The target is a Bacteroidota protein annotated as polyketide cyclase / dehydrase and lipid transport.

Target sequence: MENENNVVFTKIEIQATPEQVWNVLTDWNMLKEWSSSFIGISVSKPVKGEKFVSYFKNPLSSGNIALEHICTEYEEGVKFGWSGDIIGKIKDHHVYSLEPTPSGTTLFKQEDGLHGPHSKFFNFLAEHKMTAMYKRFNKELKIRVESIYLKY

Starting minibinder: SEELDREVAERFLEKLEERDLDVDLDDNFHPLAAEALGGPSVRVSDPSPRFDRVVADIRELLEEALAAIS

Co-folded model of the target and the binder:
């Protein structure tokens, strides 16, 4: 029986418009210059329903870890989501989303979770650590975006 | 049950920390776990002997934990 809800939710306010945040987030070739975790994808633009590969820094070697995903959502300036086979029958469902604030800044949100057999066990193992990793990505994105657009 | 899953997961995390893997698991667990239990969708370039040992330890503990809740 699969877990239907995600369990990891993070957010951060970025002092830039959603279009500005999106431009940095989706400049895939530059990801590795500012992100310590998610460092690229195999395509120039994800297409909903199509496969792509995401790349993550390997913490214990000079290489990377490549994960195959299917793009589940792609709406320019709004959201990018994917799902992939993580562990046997366990799949993730990860979404980046941008919400404009009343002041014209952006609330960058992430959600994720593991779904499938024993999902409660896997989510309990991963929830704290995934939350920590995504909060770090949030801060790195914020720093990068604001360094480009929030100039004096 | 949800209580059993939680108890087994807590036990797993305690055992994982006891292994003294010299890895910041808060920032590294997800990619290491994906490799330890990964299917055909996971590839690792340029692995190290240390990476291989850490992954093997995580895999062993995960297998023991899954057996406990099966």
């Amino acid at each position: 029986m699969e877990n239907e809800n995600n369990v990891v939710f993070t957010k951060i306010e970025i002092q830039a418009t959603p279009e500005q945040v999106w431009n940095v987030l989706t400049d895939w070739n530059m990801l590795k210059e500012w992100s310590s975790s998610f460092i690229g994808i195999s395509v120039s633009k994800p297409v909903k329903g199509e496969k792509f590969v995401s790349y993550f820094k390997n913490p214990l070697s000079s290489g990377n870890i490549a994960l195959e995903h299917i793009c589940t959502e792609y709406e320019e300036g709004v959201k990018f989501g994917w799902s992939g086979d993580i562990i046997g029958k366990i799949k993730d469902h990860h979404v980046y989303s941008l919400e404009p604030t009343p002041s014209g800044t952006t609330l960058f949100k992430q959600e994720d979770g593991l779904h499938g057999p024993h999902s409660k066990f896997f989510n309990f193992l991963a929830e704290h650590k995934m939350t920590a990793m995504y909060k770090r990505f949030n801060k790195e994105l914020k720093i990068r975006v604001e360094s480009i657009y929030l100039k004096y | 049950s949800e209580e059993l899953d939680r108890e087994v997961a807590e036990r797993f995390l305690e055992k994982l920390e006891e292994r003294d893997l010299d890895v910041d698991l808060d920032d590294n667990f997800h990619p290491l776990a994906a490799e330890a239990l990964g299917g055909p969708s996971v590839r690792v370039s340029d692995p190290s002997p240390r990476f291989d040992r850490v992954v093997a330890d995580i895999r062993e503990l995960l297998e023991e934990a899954l057996a406990a809740i099966s």

All structures here were modeled, so every effect on binding is a prediction and not a measurement.

## Mutant 1: E2D+H30K

E2D+H30K was expected to enhance affinity greatly. In binder helix 3, H30 had rested against target M130 and M133. Lysine kept the M130 contact, touched L114, formed salt bridges with D92 and D112, and hydrogen bonded to Y134. Its long chain and charged tip seemed well suited to acidic groups lying among hydrophobic ones. In helix 1, D2 added a salt bridge to the existing contact with target K120. Either substitution could have contributed, and both were carried forward.

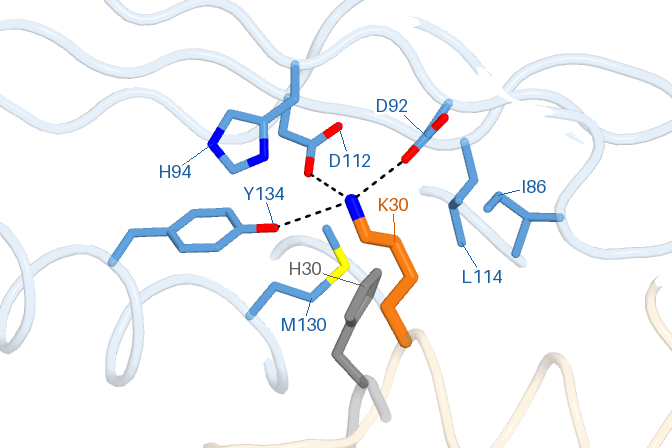
H30K, with the old side chain in gray, the new one in orange, and target residues including D92, D112, M130 and Y134 in blue. These views use one predicted model apiece and draw its polar contacts as dashes; the text counts only contacts that most of the models share.

## Mutant 2: L62D+I69H

With L62D+I69H, predicted affinity fell sharply. Both positions lay in binder helix 4, where L62 had leaned on target F121 and I69 on H118 and F121. The mutant could not be placed reliably on the target, so its contacts were unknown. A carboxylate and a polar ring were plausibly poor replacements for aliphatic groups covering a phenylalanine. Mutant 1 remained the best design so far.

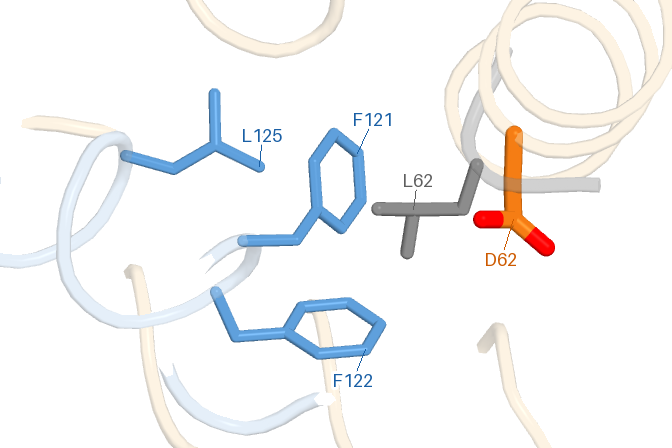
L62D beside target F121, F122 and L125.

## Mutant 3: L16A+D27Q

L16A+D27Q was expected to enhance affinity. Binder L16, in helix 1, had only grazed target K129, and alanine made no consistent contact. In helix 2, D27 gave up its salt bridge with target R136, while Q27 lay against P59. Nearby, the backbone of binder D22 gained a hydrogen bond to target K129, and binder L25 also reached that lysine. Helix 2 may have settled into a better position, though neither substitution was tested alone. This became the best design so far.

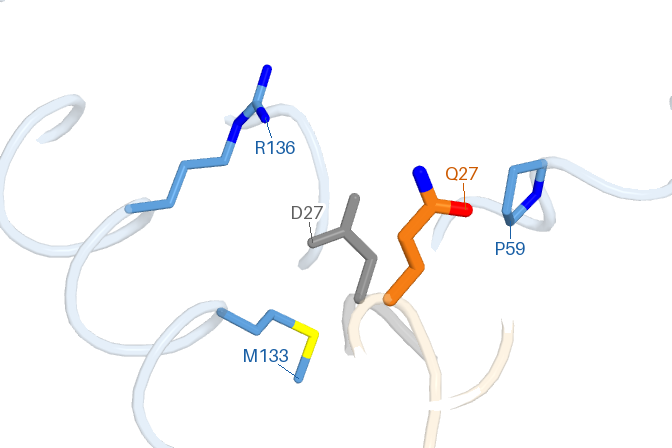
D27Q with target P59, M133 and R136.

## Mutant 4: D24E+L25F

Modeled affinity went down with D24E+L25F. These helix 2 neighbors kept their partners, with E24 against target L60 and F25 against target K129. Binder P31 picked up target L67, but the backbone hydrogen bond from binder D22 to target K129 disappeared. The larger side chains may have nudged helix 2 out of place, and neither was kept.

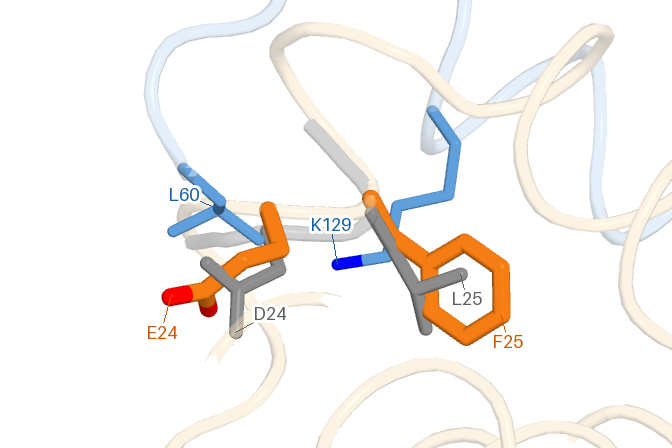
D24E+L25F next to target L60 and K129.

## Mutant 5: K30R+S70T

A large reduction in affinity was expected for K30R+S70T. In helix 3, arginine preserved the salt bridges to target D92 and D112 and the hydrogen bond to Y134, but lay against I86 instead of M130. At the binder's C-terminus, T70 made fuller contact with target H118 than serine had, while binder P40 lost target D85. These modest shifts did not explain so large a drop, although the broad guanidinium group may have fitted less well than lysine's compact tip. The pair was discarded.

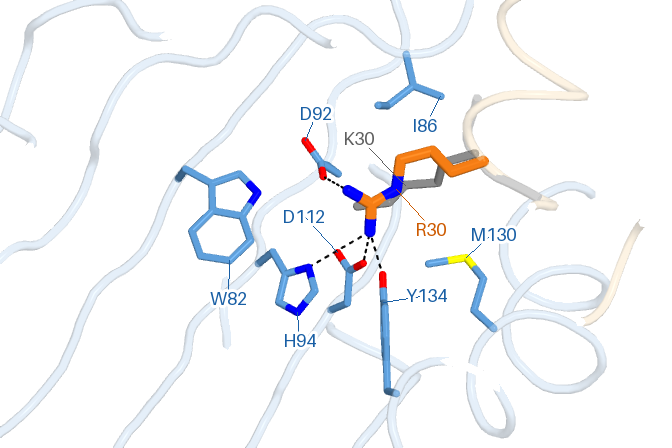
K30R among target I86, D92, D112, M130 and Y134.

## Mutant 6: K30Y+P31F

K30Y+P31F was expected to leave affinity essentially unchanged. Tyrosine surrendered the salt bridges of K30 but hydrogen bonded to target D112 and contacted I86, L114, A126 and M130. Next to it in helix 3, P31 had touched only target I65, whereas phenylalanine also reached F56 and L67. New hydrogen bonds joined binder N28 to target N58, and the backbone of binder G38 to that of target G88. These gains may have offset the lost charge pairing. Mutant 3 stayed the best design so far.

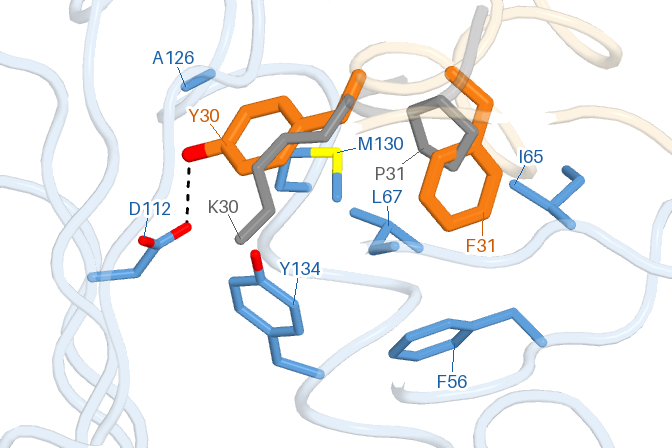
K30Y+P31F with target F56, I65, L67, D112 and M130.

## Mutant 7: D2E+A34V

D2E+A34V was expected to reduce affinity. Restoring glutamate at the start of helix 1 preserved the salt bridge with target K120, and V34 in helix 3 met target I86 just as alanine had. The contacts therefore offered no clear cause. Valine is branched close to the backbone and favors helices less than alanine, which might have mattered. Neither substitution was retained.

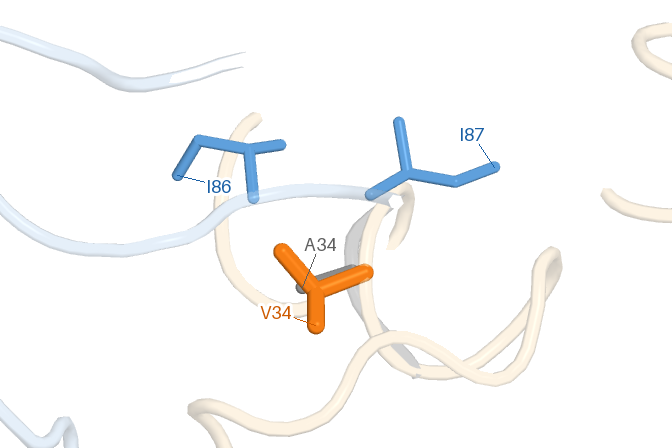
A34V facing target I86 and I87.

## Mutant 8: A9L+F51M

Predicted affinity dropped steeply for A9L+F51M. In helix 1, A9 had nestled among target F121, F124 and L125, and leucine lost F121. Binder D5 moved from target F121 to F124, while binder E10 and L13 lost target F124 and L125, respectively. This suggested that the extra bulk had displaced the helix. In helix 4, M51 kept target L60 but lacked the contact F51 had made with N58, another possible cost. The mutant was set aside.

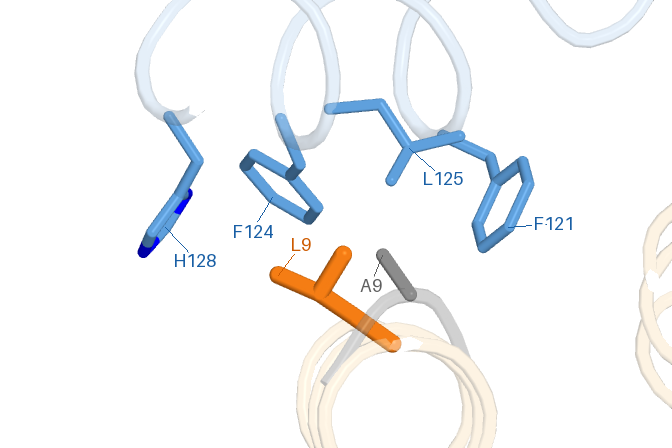
A9L against target F121, F124, L125 and H128.

## Mutant 9: K30L+R50F

The models pointed to much weaker binding for K30L+R50F. In helix 3, leucine contacted target I86, L114 and M130, but had no polar group for D92, D112 or Y134. In helix 4, F50 lay against target L60, as arginine had. Leaving the target's aspartates without a partner was a plausible cost, particularly as the tyrosine in mutant 6 had still bonded to D112. The share due to R50F was unknown, and both were dropped.

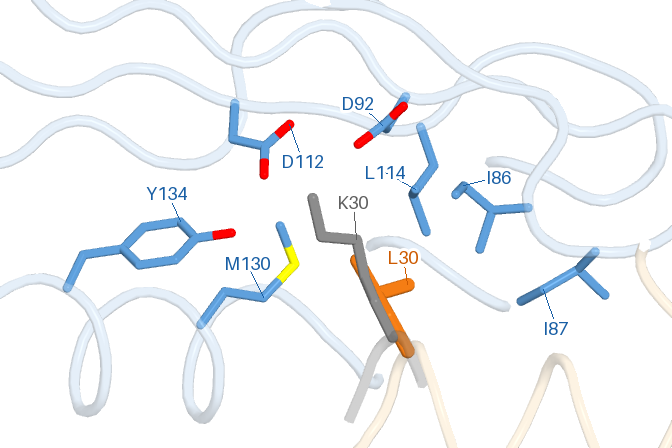
K30L surrounded by target I86, D92, D112, L114, M130 and Y134.

## Mutant 10: L37V+F51L

L37V+F51L was expected to reduce affinity severely. Binder L37 had extended from helix 3 to target I87 and F122, and F51 from helix 4 to target N58 and L60. No trustworthy binding arrangement emerged for the mutant. Both replacements were hydrophobic but smaller, so they may have left gaps at the interface or within the binder. The best design so far was unchanged.

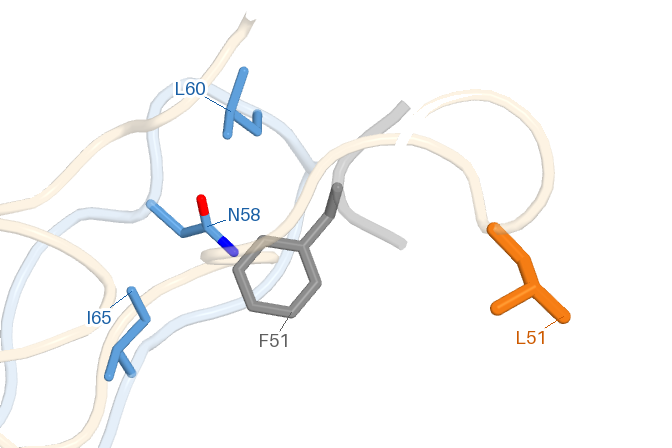
F51L, with the mutant overlaid on the earlier design's pose, near target N58, L60 and I65.

## Mutant 11: Q27Y+V54W

For Q27Y+V54W, the prediction was a major loss of affinity. In helix 2, Y27 left target P59 and formed a backbone hydrogen bond with target S37. Binder D24 took over the P59 contact, and the backbone of binder D26 bonded to target R136. In helix 4, W54 still met target L60 despite being far larger than valine. The bulky rings may have forced a less favorable arrangement around the target's P59 and L60 loop. Neither was adopted.

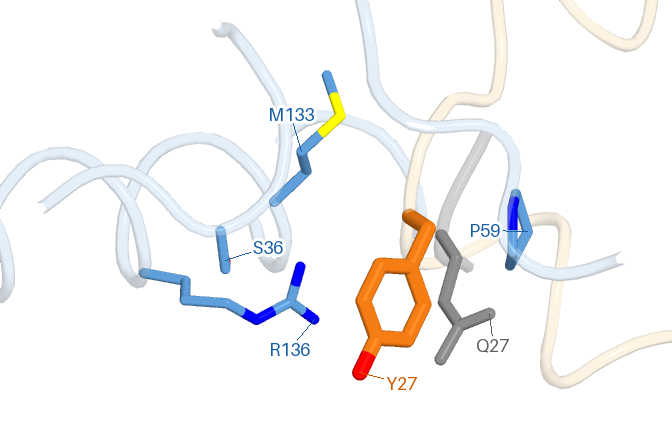
Q27Y with target S36, P59, M133 and R136.

## Mutant 12: R6M+F12Y

Lower affinity was expected from R6M+F12Y. Both helix 1 residues kept their partners, M6 with target F124 and Y12 with target L125. However, binder L13 and F29 lost target K129, and binder D5 lost target K120. New contacts from helix 3 to target L67, L114 and A126 apparently did not compensate. The changes were too scattered to assign to one substitution, and the mutant was passed over.

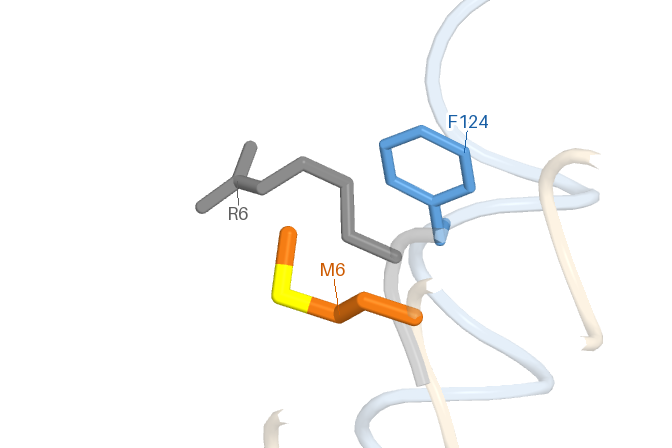
R6M alongside target F124.

## Mutant 13: A34V+R43F

A34V+R43F reduced the modeled affinity. V34 again touched target I86 from helix 3. In the binder's strand, F43 kept the backbone hydrogen bond with target A66, an interaction that needs no particular side chain. Just before the strand, binder P40 and S41 lost their packing with target D85 and E68, respectively. A second decline with A34V cast suspicion on valine, though it was never tested alone. Neither substitution went forward.

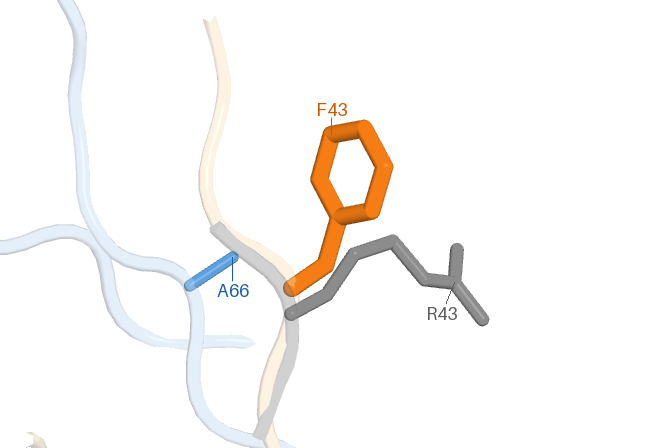
R43F opposite target A66.

## Mutant 14: A9G+E10R

No appreciable change in affinity was expected with A9G+E10R. Lacking alanine's methyl group, G9 only brushed target F121, F124 and L125. Beside it in helix 1, R10 lay against target F124 as glutamate had, suggesting that this contact relied on the side chain's carbon stem more than its charge. Together with mutant 8, this hinted that position 9 tolerated shrinking better than growing. The best design so far kept its place.

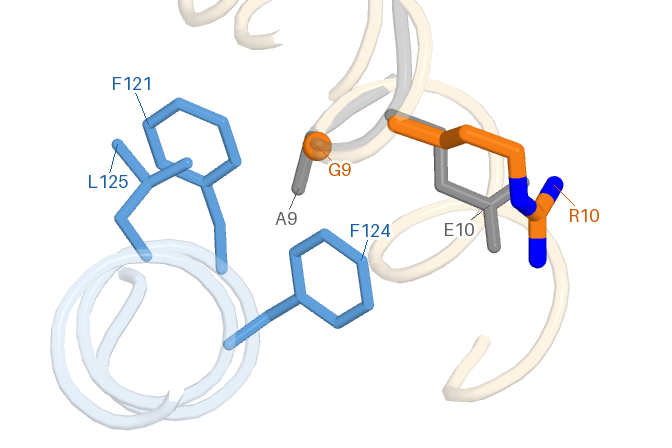
A9G+E10R across from target F121, F124 and L125.

## Mutant 15: F12W+A34Q

F12W+A34Q was expected to reduce affinity. In helix 1, tryptophan kept target L125 and added F121. In helix 3, glutamine kept target I86 and hydrogen bonded to the backbone of D85, while binder S41 lost its packing against target E68. The added contacts did not account for the decline. Every mutant enlarging position 12 or 34 had fared worse, so space may have been limited at either site. The pair was not kept.

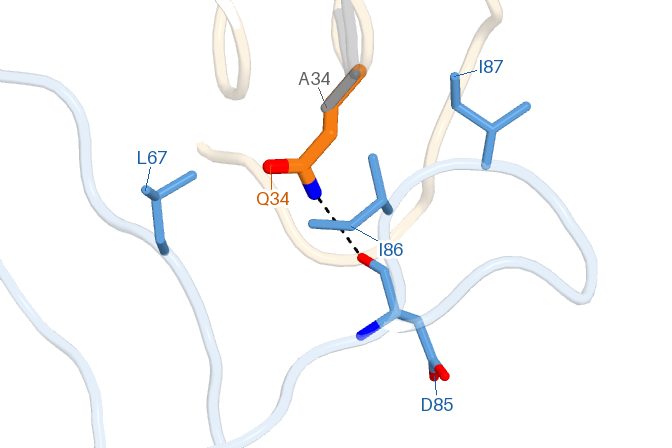
A34Q near target L67, D85, I86 and I87.

## Mutant 16: D2P+I69R

Binding was predicted to weaken with D2P+I69R. Proline at the start of helix 1 lost the salt bridge to target K120 and only skimmed F124. In helix 4, R69 preserved isoleucine's contacts with target H118 and F121, probably through its long carbon stem, and added a hydrogen bond to H118. The missing salt bridge or the new charge beside F121 could have outweighed that gain. Both substitutions were left behind.

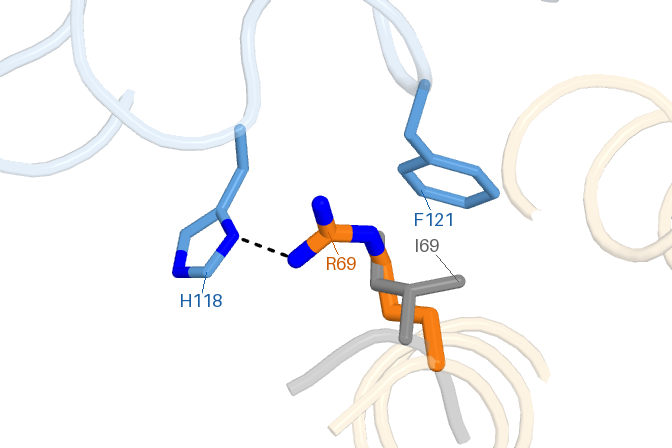
I69R beside target H118 and F121.

## Mutant 17: L13K+P40A

L13K+P40A was expected to lower affinity. From helix 1, L13 had spanned target L125, H128 and K129. Lysine kept only L125 of these and hydrogen bonded to the backbone of F124. Binder D22 and F29 also lost target K129, perhaps because the new positive charge disturbed that lysine. In the loop before the strand, A40 scarcely reached target D85, which proline had contacted. Neither substitution was carried forward.

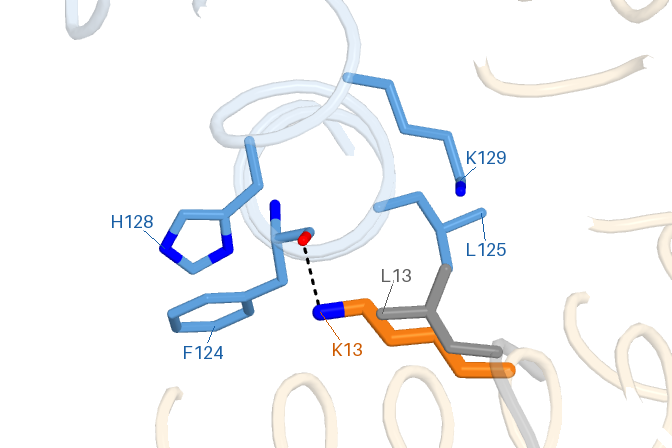
L13K with target F124, L125, H128 and K129.

## What the predictions favor

The best design overall was mutant 3, carrying E2D+L16A+D27Q+H30K, with a predicted affinity far above that of the starting binder.

Final sequence: SDELDREVAERFLEKAEERDLDVDLDQNFKPLAAEALGGPSVRVSDPSPRFDRVVADIRELLEEALAAIS

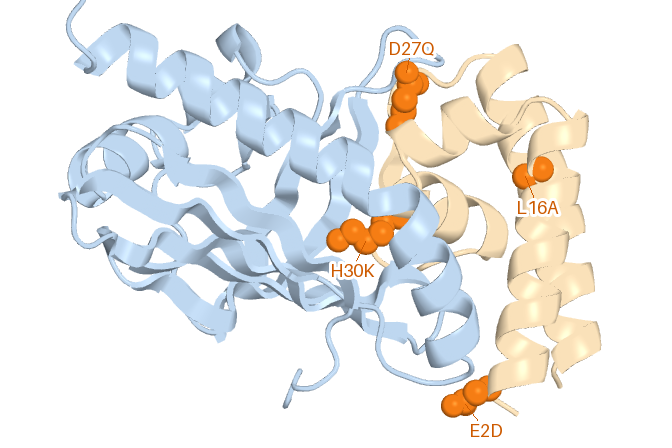
The final complex, with the target in pale blue, the binder in pale orange and the side chains that differ from the start as orange spheres.

Because substitutions came in pairs, preferences at single positions were inferences. The predictions favored hydrophobic cover for the target helix bearing F121, F122, F124 and L125, supplied by binder F12, L13, F29, L37, L62, L66 and I69, with a small residue at position 9. Binder F51 and V54 covered the target's L60 loop, and the binder's strand paired with the target backbone along N64, A66 and E68.

Among polar contacts, they favored lysine at binder position 30 to meet target D92, D112 and Y134, with tyrosine a comparable option when accompanied by F31. Aspartates at binder positions 2 and 26 paired with target K120 and K129, and Q27 lay against target P59.

The predictions argued against arginine or leucine at binder position 30, extra bulk at 9, 12, 34 or 54, smaller side chains at 37 or 51, and charge at 13, 62 or 69. Added contacts alone did not reliably raise predicted affinity, and the models appeared to favor side chains that fitted without displacing their neighbors.